Mutating a nanobody against a Chloroflexota DUF2703 protein

The target is a DUF2703 domain-containing protein from Chloroflexota, possibly just one domain of it: MEVTMVLTELGKKYHDDIRKLLRESLAEAGLPDQPVEETMIRNDEEALPTKCLGSPTIRIDGFDVEYMEREPDERSAGVRYFNTMAGWKPIPEKGMLVRALQRAKERDQGK

The starting nanobody, numbered sequentially along its chain: DVQLQASGGGSVQAGGSLRLSCVASQNLNNFANMGWYRQVPGSQRERVALIQPADTYYAGSVEGRFTISRDNAKNSIYLQMNNLKPEDSAVYYCRAFNYDAYWGQGTQVTVSS

A model of the two together, with the target as the first chain:
Amino acid sequence: MEVTMVLTELGKKYHDDIRKLLRESLAEAGLPDQPVEETMIRNDEEALPTKCLGSPTIRIDGFDVEYMEREPDERSAGVRYFNTMAGWKPIPEKGMLVRALQRAKERDQGK
Amino acid sequence: DVQLQASGGGSVQAGGSLRLSCVASQNLNNFANMGWYRQVPGSQRERVALIQPADTYYAGSVEGRFTISRDNAKNSIYLQMNNLKPEDSAVYYCRAFNYDAYWGQGTQVTVSS
Repeated sequence: MEVTMVLTELGKKYHDDIRKLLRESLAEAGLPDQPVEETMIRNDEEALPTKCLGSPTIRIDGFDVEYMEREPDERSAGVRYFNTMAGWKPIPEKGMLVRALQRAKERDQGK
Repeated sequence: DVQLQASGGGSVQAGGSLRLSCVASQNLNNFANMGWYRQVPGSQRERVALIQPADTYYAGSVEGRFTISRDNAKNSIYLQMNNLKPEDSAVYYCRAFNYDAYWGQGTQVTVSS
């Protein structure tokens, strides 16, 4: 399993909360020691090669935790907002991350 | 399809003010991200201002002089441009995005010395 996270300079005030949430989600999914490959970008030019959708862009085995196979082509070095029950938030819900991690565990079992 | 109509450009002398408007054909709550970008011929389009639910961002060259705002009731975003400089001359584009991105057709701003 590969877990990657792209973060942006514009989103820096949310980084610590995002990192904490991802670690908590990994622990809840039974993956407390799973490495996370973090990349920091500063501008839209860097968003193309990193496939950044805004901060945070979290992928598991190359699939975005929100969009999965339906990932958009648009790239951004801005803050990414998620549509939650409490409205648009710059941090995803833990439930979304835990479900994405559990689906990836099940796929890895299929070898 | 989402349509964005930008207006409010024109010619002003340095130190003057302009207010750009961008009207969307859909409810702005469908977008978490809205912004103004500008382009000078021969250069890439640069972000000038971005407005999100809890955040606003400005290019360093315009901070303190430009203010982005939104009015959800009018499905509009605005760029108030004060203390304009010749360096601010460009075509200004509005943008709305989250999954997909939509651009306005642009409005010319020309600031003379």

All structures and binding effects described here are predicted by computer, and none has been measured in a lab.

1. With A32->I in the binder's CDR1, predicted binding is weaker than for the starting design, our first parent. The small alanine rests against the target's W88, whereas the isoleucine variant can't be placed on the target reliably. A branched side chain may be too bulky for the way this parent sits, though that is a guess. A32 stays.

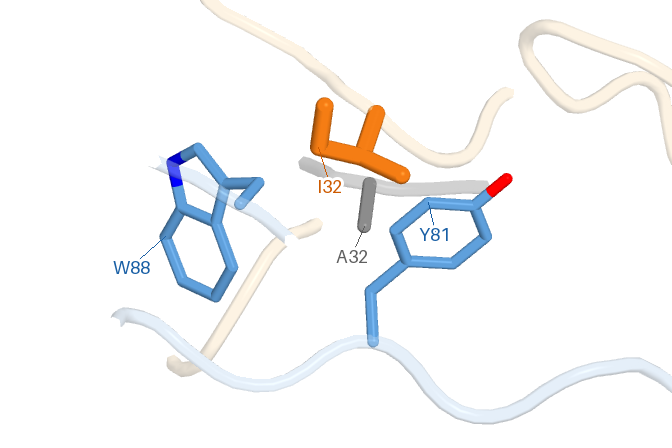
A32->I beside target Y81 and W88, with the old side chain in gray, the new one in orange and target residues in blue. Only one of the repeated predictions is pictured each time, with dashes for its possible hydrogen bonds; the description keeps to bonds found in a majority of the models.

2. The CDR2 mutation Q52->N underperforms in silico. Glutamine hydrogen-bonds to the backbone of target V79 and lies against target Y81; with asparagine, no dependable binding arrangement emerges. Both side chains end in an amide, but asparagine is one carbon shorter, so it plausibly can't reach that backbone. The parent keeps Q52.

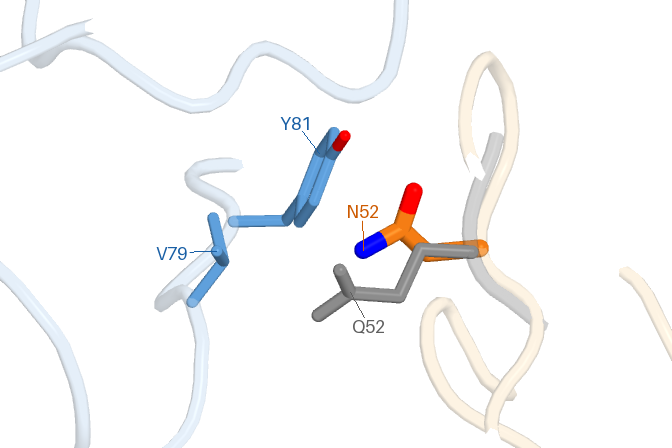
Q52->N near target V79 and Y81, with the variant superimposed on the parent's pose.

3. A54->G, also in CDR2, leaves predicted affinity about where it was. The alanine only grazes target K13, Y14 and Y81, so removing its methyl group probably costs little. Glycine makes a backbone hydrogen bond to target Y81, but the new bond brings no clear benefit, and the mutation isn't kept.

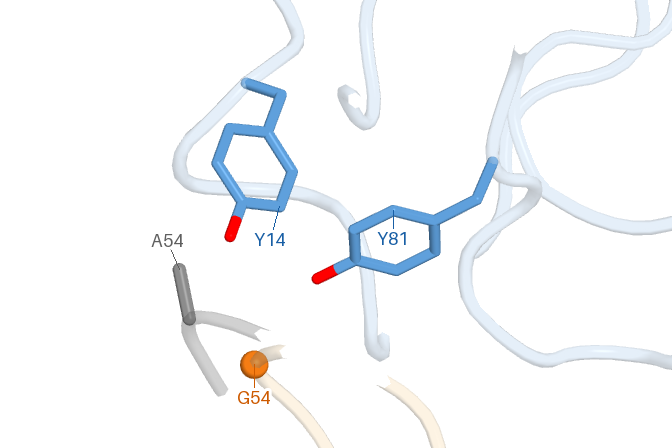
A54->G with target Y14 and Y81.

4. Next is P53->F in CDR2, which comes out behind in the prediction. Proline sits against the ring of target Y81, while the phenylalanine variant has no trustworthy docked position. Proline offers a compact nonpolar surface and also restricts the loop's backbone, and a large aromatic replacement could disturb either role. P53 remains.

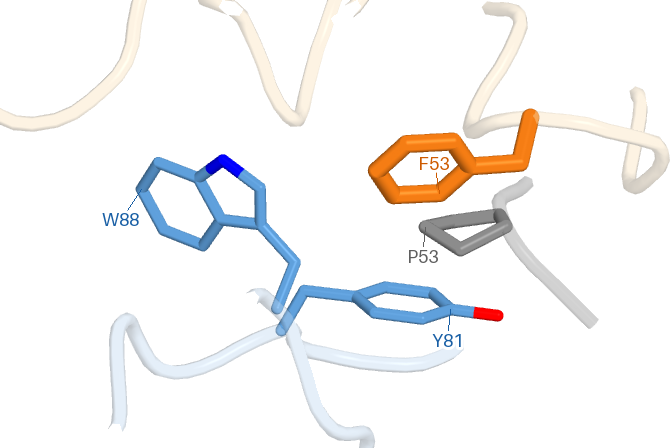
P53->F alongside target Y81 and W88.

5. This variant combines D55->I and Y57->I in CDR2, and predicted affinity rises. D55 had a salt bridge to target K13 and a hydrogen bond to target Y81; I55 instead nestles against target L10 and G78. At binder position 57, tyrosine touched target L10 and V79, and isoleucine keeps only L10. Elsewhere, the binder's framework Y37 meets target E74 and its Q52 settles against target V79, while its N29 loses a backbone hydrogen bond to target W88.

Aliphatic side chains seem to suit the greasy surface around target L10, and the distant changes suggest that the nanobody shifts a little. Neither mutation can be credited alone. Both go into the new parent.

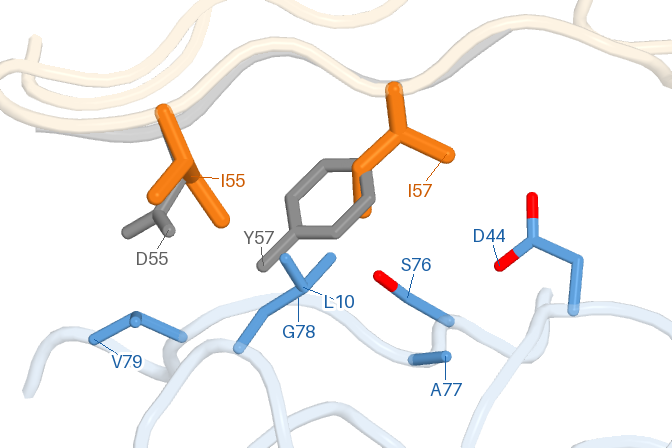
D55->I and Y57->I among target L10, D44, S76, A77, G78 and V79, with the old binder superimposed on the new pose.

6. A32->I is tried again, now on the updated parent, and it outperforms that parent in silico. Here the alanine contacts target Y81, whereas isoleucine spans both Y81 and W88. The binder's Y99 also picks up a hydrogen bond to target E66. The same mutation hurt the prediction in variant 1, so the CDR2 changes have presumably made room for a larger hydrophobic group against these two rings. I32 is carried forward.

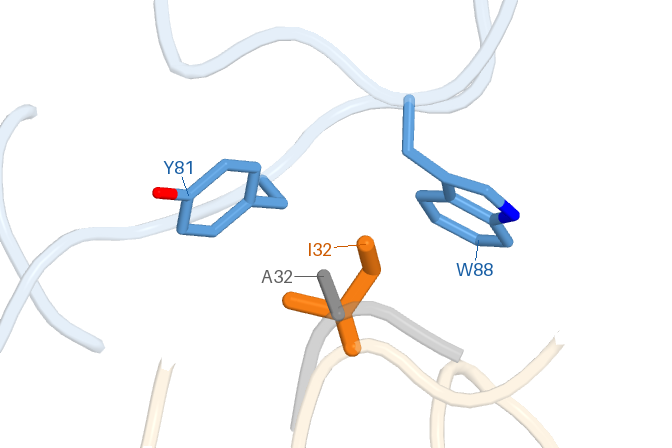
A32->I next to target Y81 and W88.

7. L50->H in CDR2 makes predicted binding much weaker. Leucine has only a glancing contact with target S76, yet the histidine variant yields no convincing complex. So small a contact doesn't explain so large a loss. Leucine may help support the binder's own surface, where a polar ring would fit poorly. It stays in place.

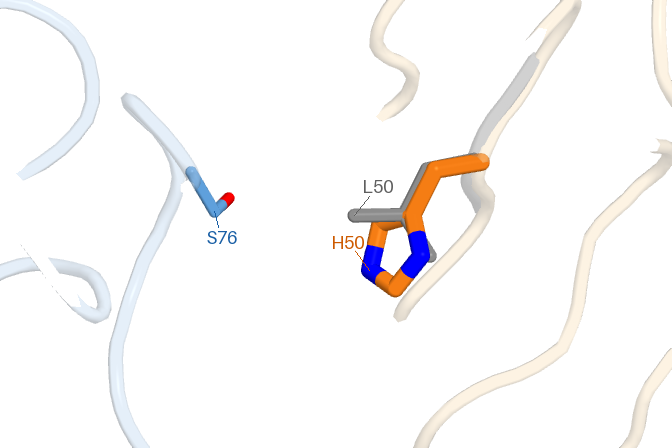
L50->H near target S76, with the variant overlaid on the parent's pose.

8. Pairing Q52->N with I57->E, both in CDR2, sends predicted affinity sharply down. In the parent, Q52 lies against target V79 and hydrogen-bonds to its backbone, and I57 touches target L10. The variant's placement is too uncertain to read contacts from. A carboxylate could be unwelcome near target L10 and the acidic D44, but the shortened residue 52 might account for the loss by itself. Neither mutation is kept.

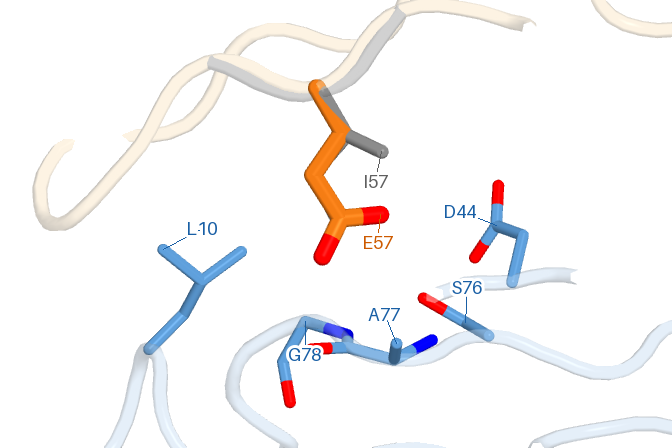
I57->E among target L10, D44, S76, A77 and G78, with the variant overlaid on the parent's pose.

9. Q52->N alone, on the same parent, comes out far behind in the prediction. Glutamine's side-on contact and backbone hydrogen bond with target V79 again give way to an unresolved complex. Asparagine has now underperformed in two backgrounds, which supports the idea that reach matters here. It also means that variant 8 says little about glutamate at binder position 57. Q52 is retained.

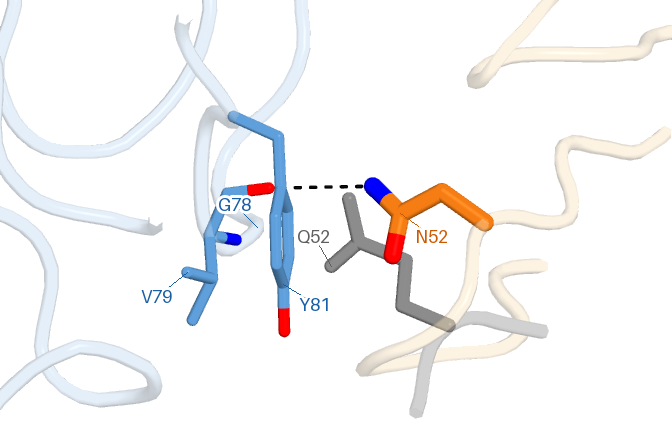
Q52->N beside target G78, V79 and Y81.

10. For the CDR2 pair L50->R and I55->V, predicted binding is far weaker. The parent's L50 just brushes target S76, and its I55 covers target L10, G78 and V79; the variant finds no reliable seat. Valine offers less hydrophobic surface, and arginine brings a long charged chain to a site where histidine already fared badly. Either could be responsible, and both are dropped.

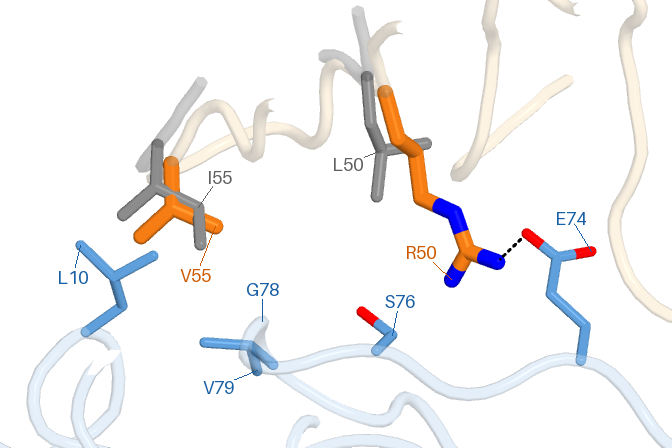
L50->R and I55->V with target L10, E74, S76, G78 and V79.

11. In CDR3, Y99->R makes no real difference to predicted affinity. Tyrosine hydrogen-bonds to target E66 and to the backbone of target N83, and leans on E66, N83 and W88. Arginine forms a salt bridge with E66 and lies along target Y67 and W88. Each side chain pairs a polar tip with a broad packing surface, which may be why the trade is even. The parent keeps Y99.

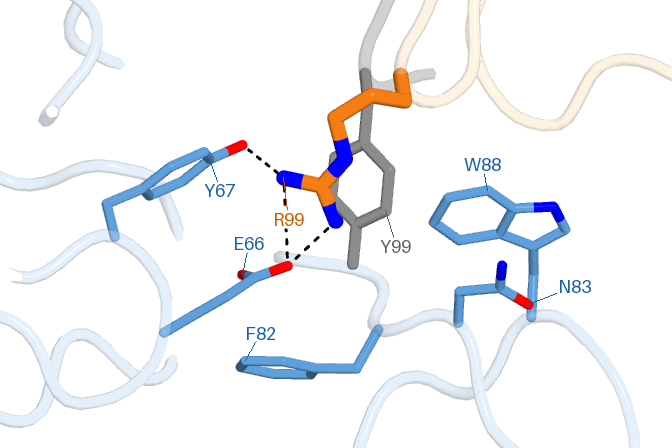
Y99->R among target E66, Y67, F82, N83 and W88.

12. The CDR2 mutation I57->L comes out ahead in the prediction. Isoleucine touches only target L10, while leucine also reaches D44 and A77. The binder's framework R47 gains contact with target S76 and a hydrogen bond to the backbone of target R75, although its I55 loses touch with target G78. Leucine has the same atoms as isoleucine but branches farther from the backbone, so the gain looks like a matter of shape. This variant becomes the parent.

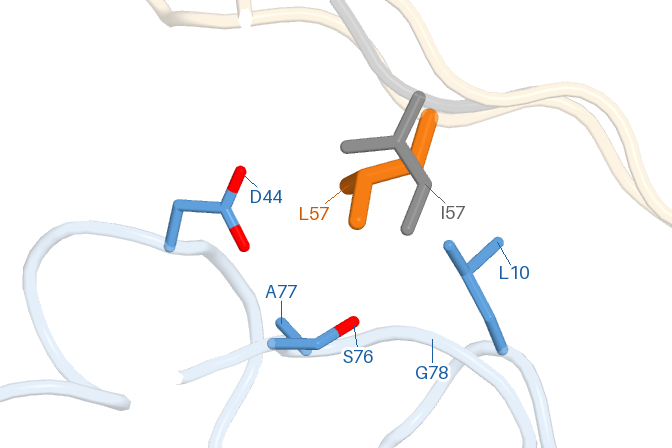
I57->L surrounded by target L10, D44, S76, A77 and G78.

13. With A54->F in CDR2, predicted binding is essentially unchanged. Despite its size, phenylalanine skims target K13, Y14 and Y81 just as lightly as alanine does, and the binder's R47 loses its contact with target S76. Together with the glycine result, this suggests that position 54 lies at the rim, where extra bulk finds nothing to fill. Alanine stays.

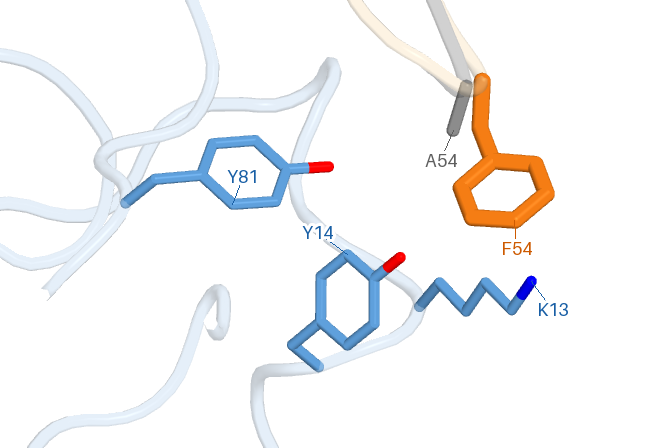
A54->F near target K13, Y14 and Y81.

14. L57->Y restores the original residue at this CDR2 position and underperforms badly in silico. Tyrosine keeps leucine's contacts with target L10 and D44 and adds a hydrogen bond to D44, but loses A77. The binder's I55 also gains contact with target V79. These changes don't readily explain such a drop, though a long, flat ring may fit near target A77 less well than a compact aliphatic group. L57 is retained.

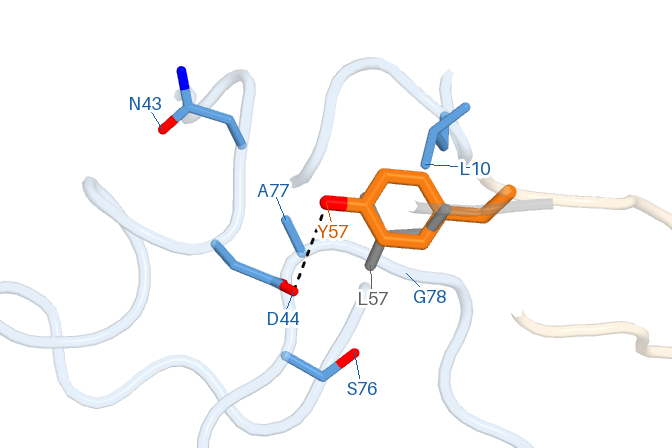
L57->Y with target L10, N43, D44, S76, A77 and G78.

15. Predicted affinity falls with P53->V in CDR2. Valine meets target Y81 just as proline does, so the contacts offer no explanation. Since both a large and a small hydrophobic replacement have come out behind, I suspect that proline's hold on the loop's shape is what counts. The parent is unchanged.

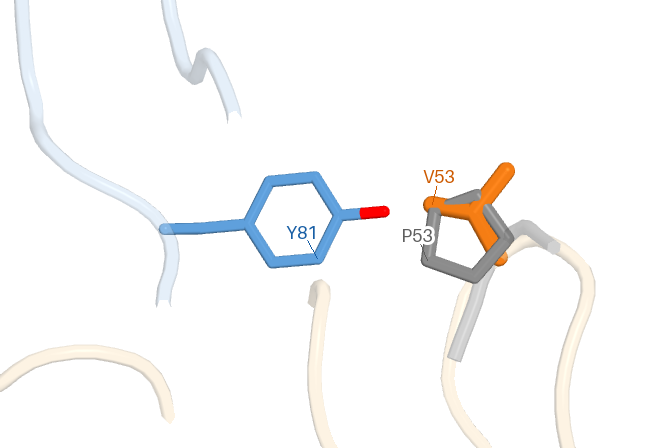
P53->V against target Y81.

16. R95->N in CDR3 leaves the variant well behind in the prediction, by a large margin. Arginine forms a salt bridge with target E74, and with asparagine the complex can't be modelled with any certainty. A short, neutral amide supplies neither the charge nor the reach, so this ion pair probably helps anchor the nanobody. R95 stays.

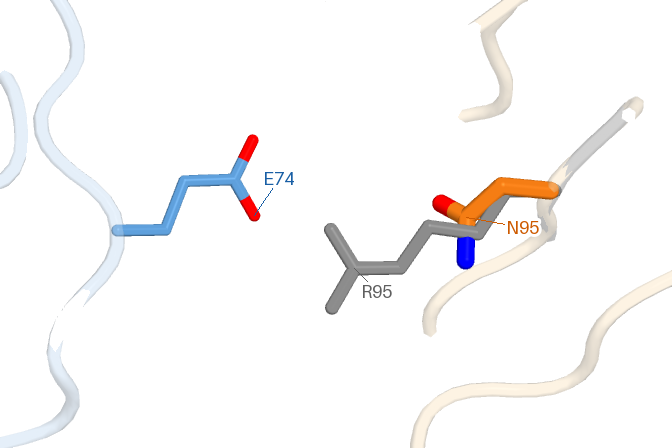
R95->N near target E74, with the variant superimposed on the parent's pose.

17. With I55->E in CDR2, predicted binding is stronger. In this parent, isoleucine contacts just target L10. Glutamate lies along L10 and V79 and hydrogen-bonds to target Y14 and Y81. The gain comes even though the binder's Y37 and R47 lose their packing and salt bridge, respectively, with target E74, and R47 lets go of the target's R75 backbone.

Glutamate seems to serve both sides of this site, with its methylene groups on the nonpolar patch and its carboxylate at the two tyrosines. The shorter starting aspartate, in a different background, bonded to only one of those tyrosines. E55 joins the parent.

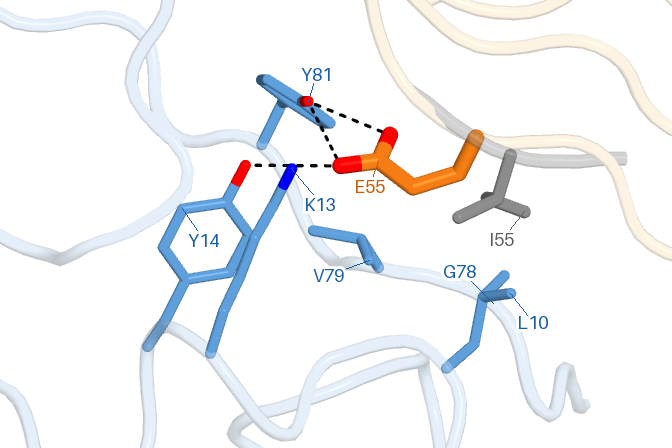
I55->E among target L10, K13, Y14, G78, V79 and Y81.

18. Making E55->L and T56->F together in CDR2 causes a steep fall in predicted affinity. Leucine preserves the contacts with target L10 and V79 but can't hydrogen-bond to Y14 or Y81. Phenylalanine, like threonine, hardly reaches target L10. The binder's Y37 and R47 regain target E74 and its L57 touches target D44, while its Q52 loses target Y81. The missing hydrogen bonds are a plausible cause, but F56 can't be ruled out. Both mutations are discarded.

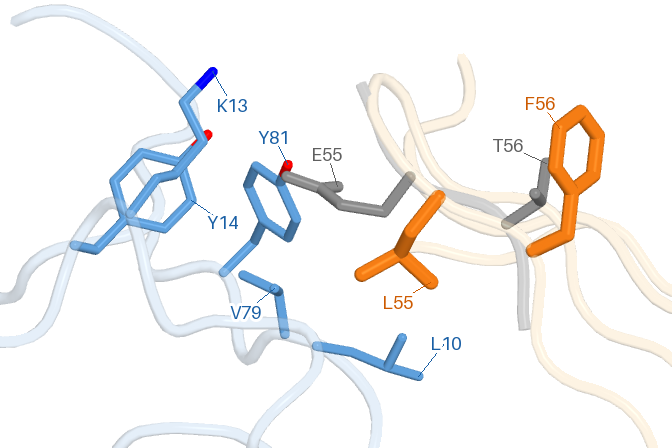
E55->L and T56->F with target L10, K13, Y14, V79 and Y81.

The best design overall is variant 17, which carries A32->I, D55->E and Y57->L. Its predicted binding is much stronger than that of the starting nanobody, and its interface is modelled with confidence.

The final sequence is: DVQLQASGGGSVQAGGSLRLSCVASQNLNNFINMGWYRQVPGSQRERVALIQPAETLYAGSVEGRFTISRDNAKNSIYLQMNNLKPEDSAVYYCRAFNYDAYWGQGTQVTVSS

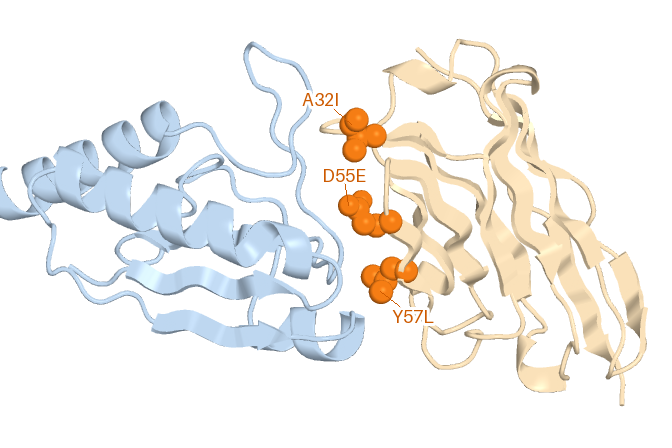
The whole final complex, with the target in pale blue, the binder in pale orange and side chains that differ from the start as orange spheres.

So what does this target want? The predictions favor a CDR2 that closely fits the surface formed by target L10, Y14 and A77 through Y81. On the binder, that means glutamine at 52 to reach the target's V79 backbone, proline at 53 against Y81, and glutamate at 55 to combine nonpolar contact with hydrogen bonds to both tyrosines. Position 57 does best with leucine, whose contact in the final model is target A77. Isoleucine at binder position 32 spans target Y81 and W88, but it helps only after the CDR2 changes.

The predictions also favor keeping arginine at binder position 95 opposite target E74. Position 99 accepts tyrosine or arginine, either of which can bond to target E66 while lying against W88. In the final model, binder N98 also touches W88, framework Y37 hydrogen-bonds to target E74, and framework R47 pairs with target D44 and hydrogen-bonds to S76, although none of these three binder residues was mutated. Position 54 tolerates glycine or phenylalanine without gain.

The changes to avoid, going by the predictions, are shortening Q52, replacing P53, swapping R95 for a short neutral residue, returning to tyrosine at 57 and putting histidine at 50, even though L50 scarcely meets the target. An added hydrogen bond or salt bridge is not enough to expect tighter binding, and the side chains favored here appear to be those whose length and shape suit the site.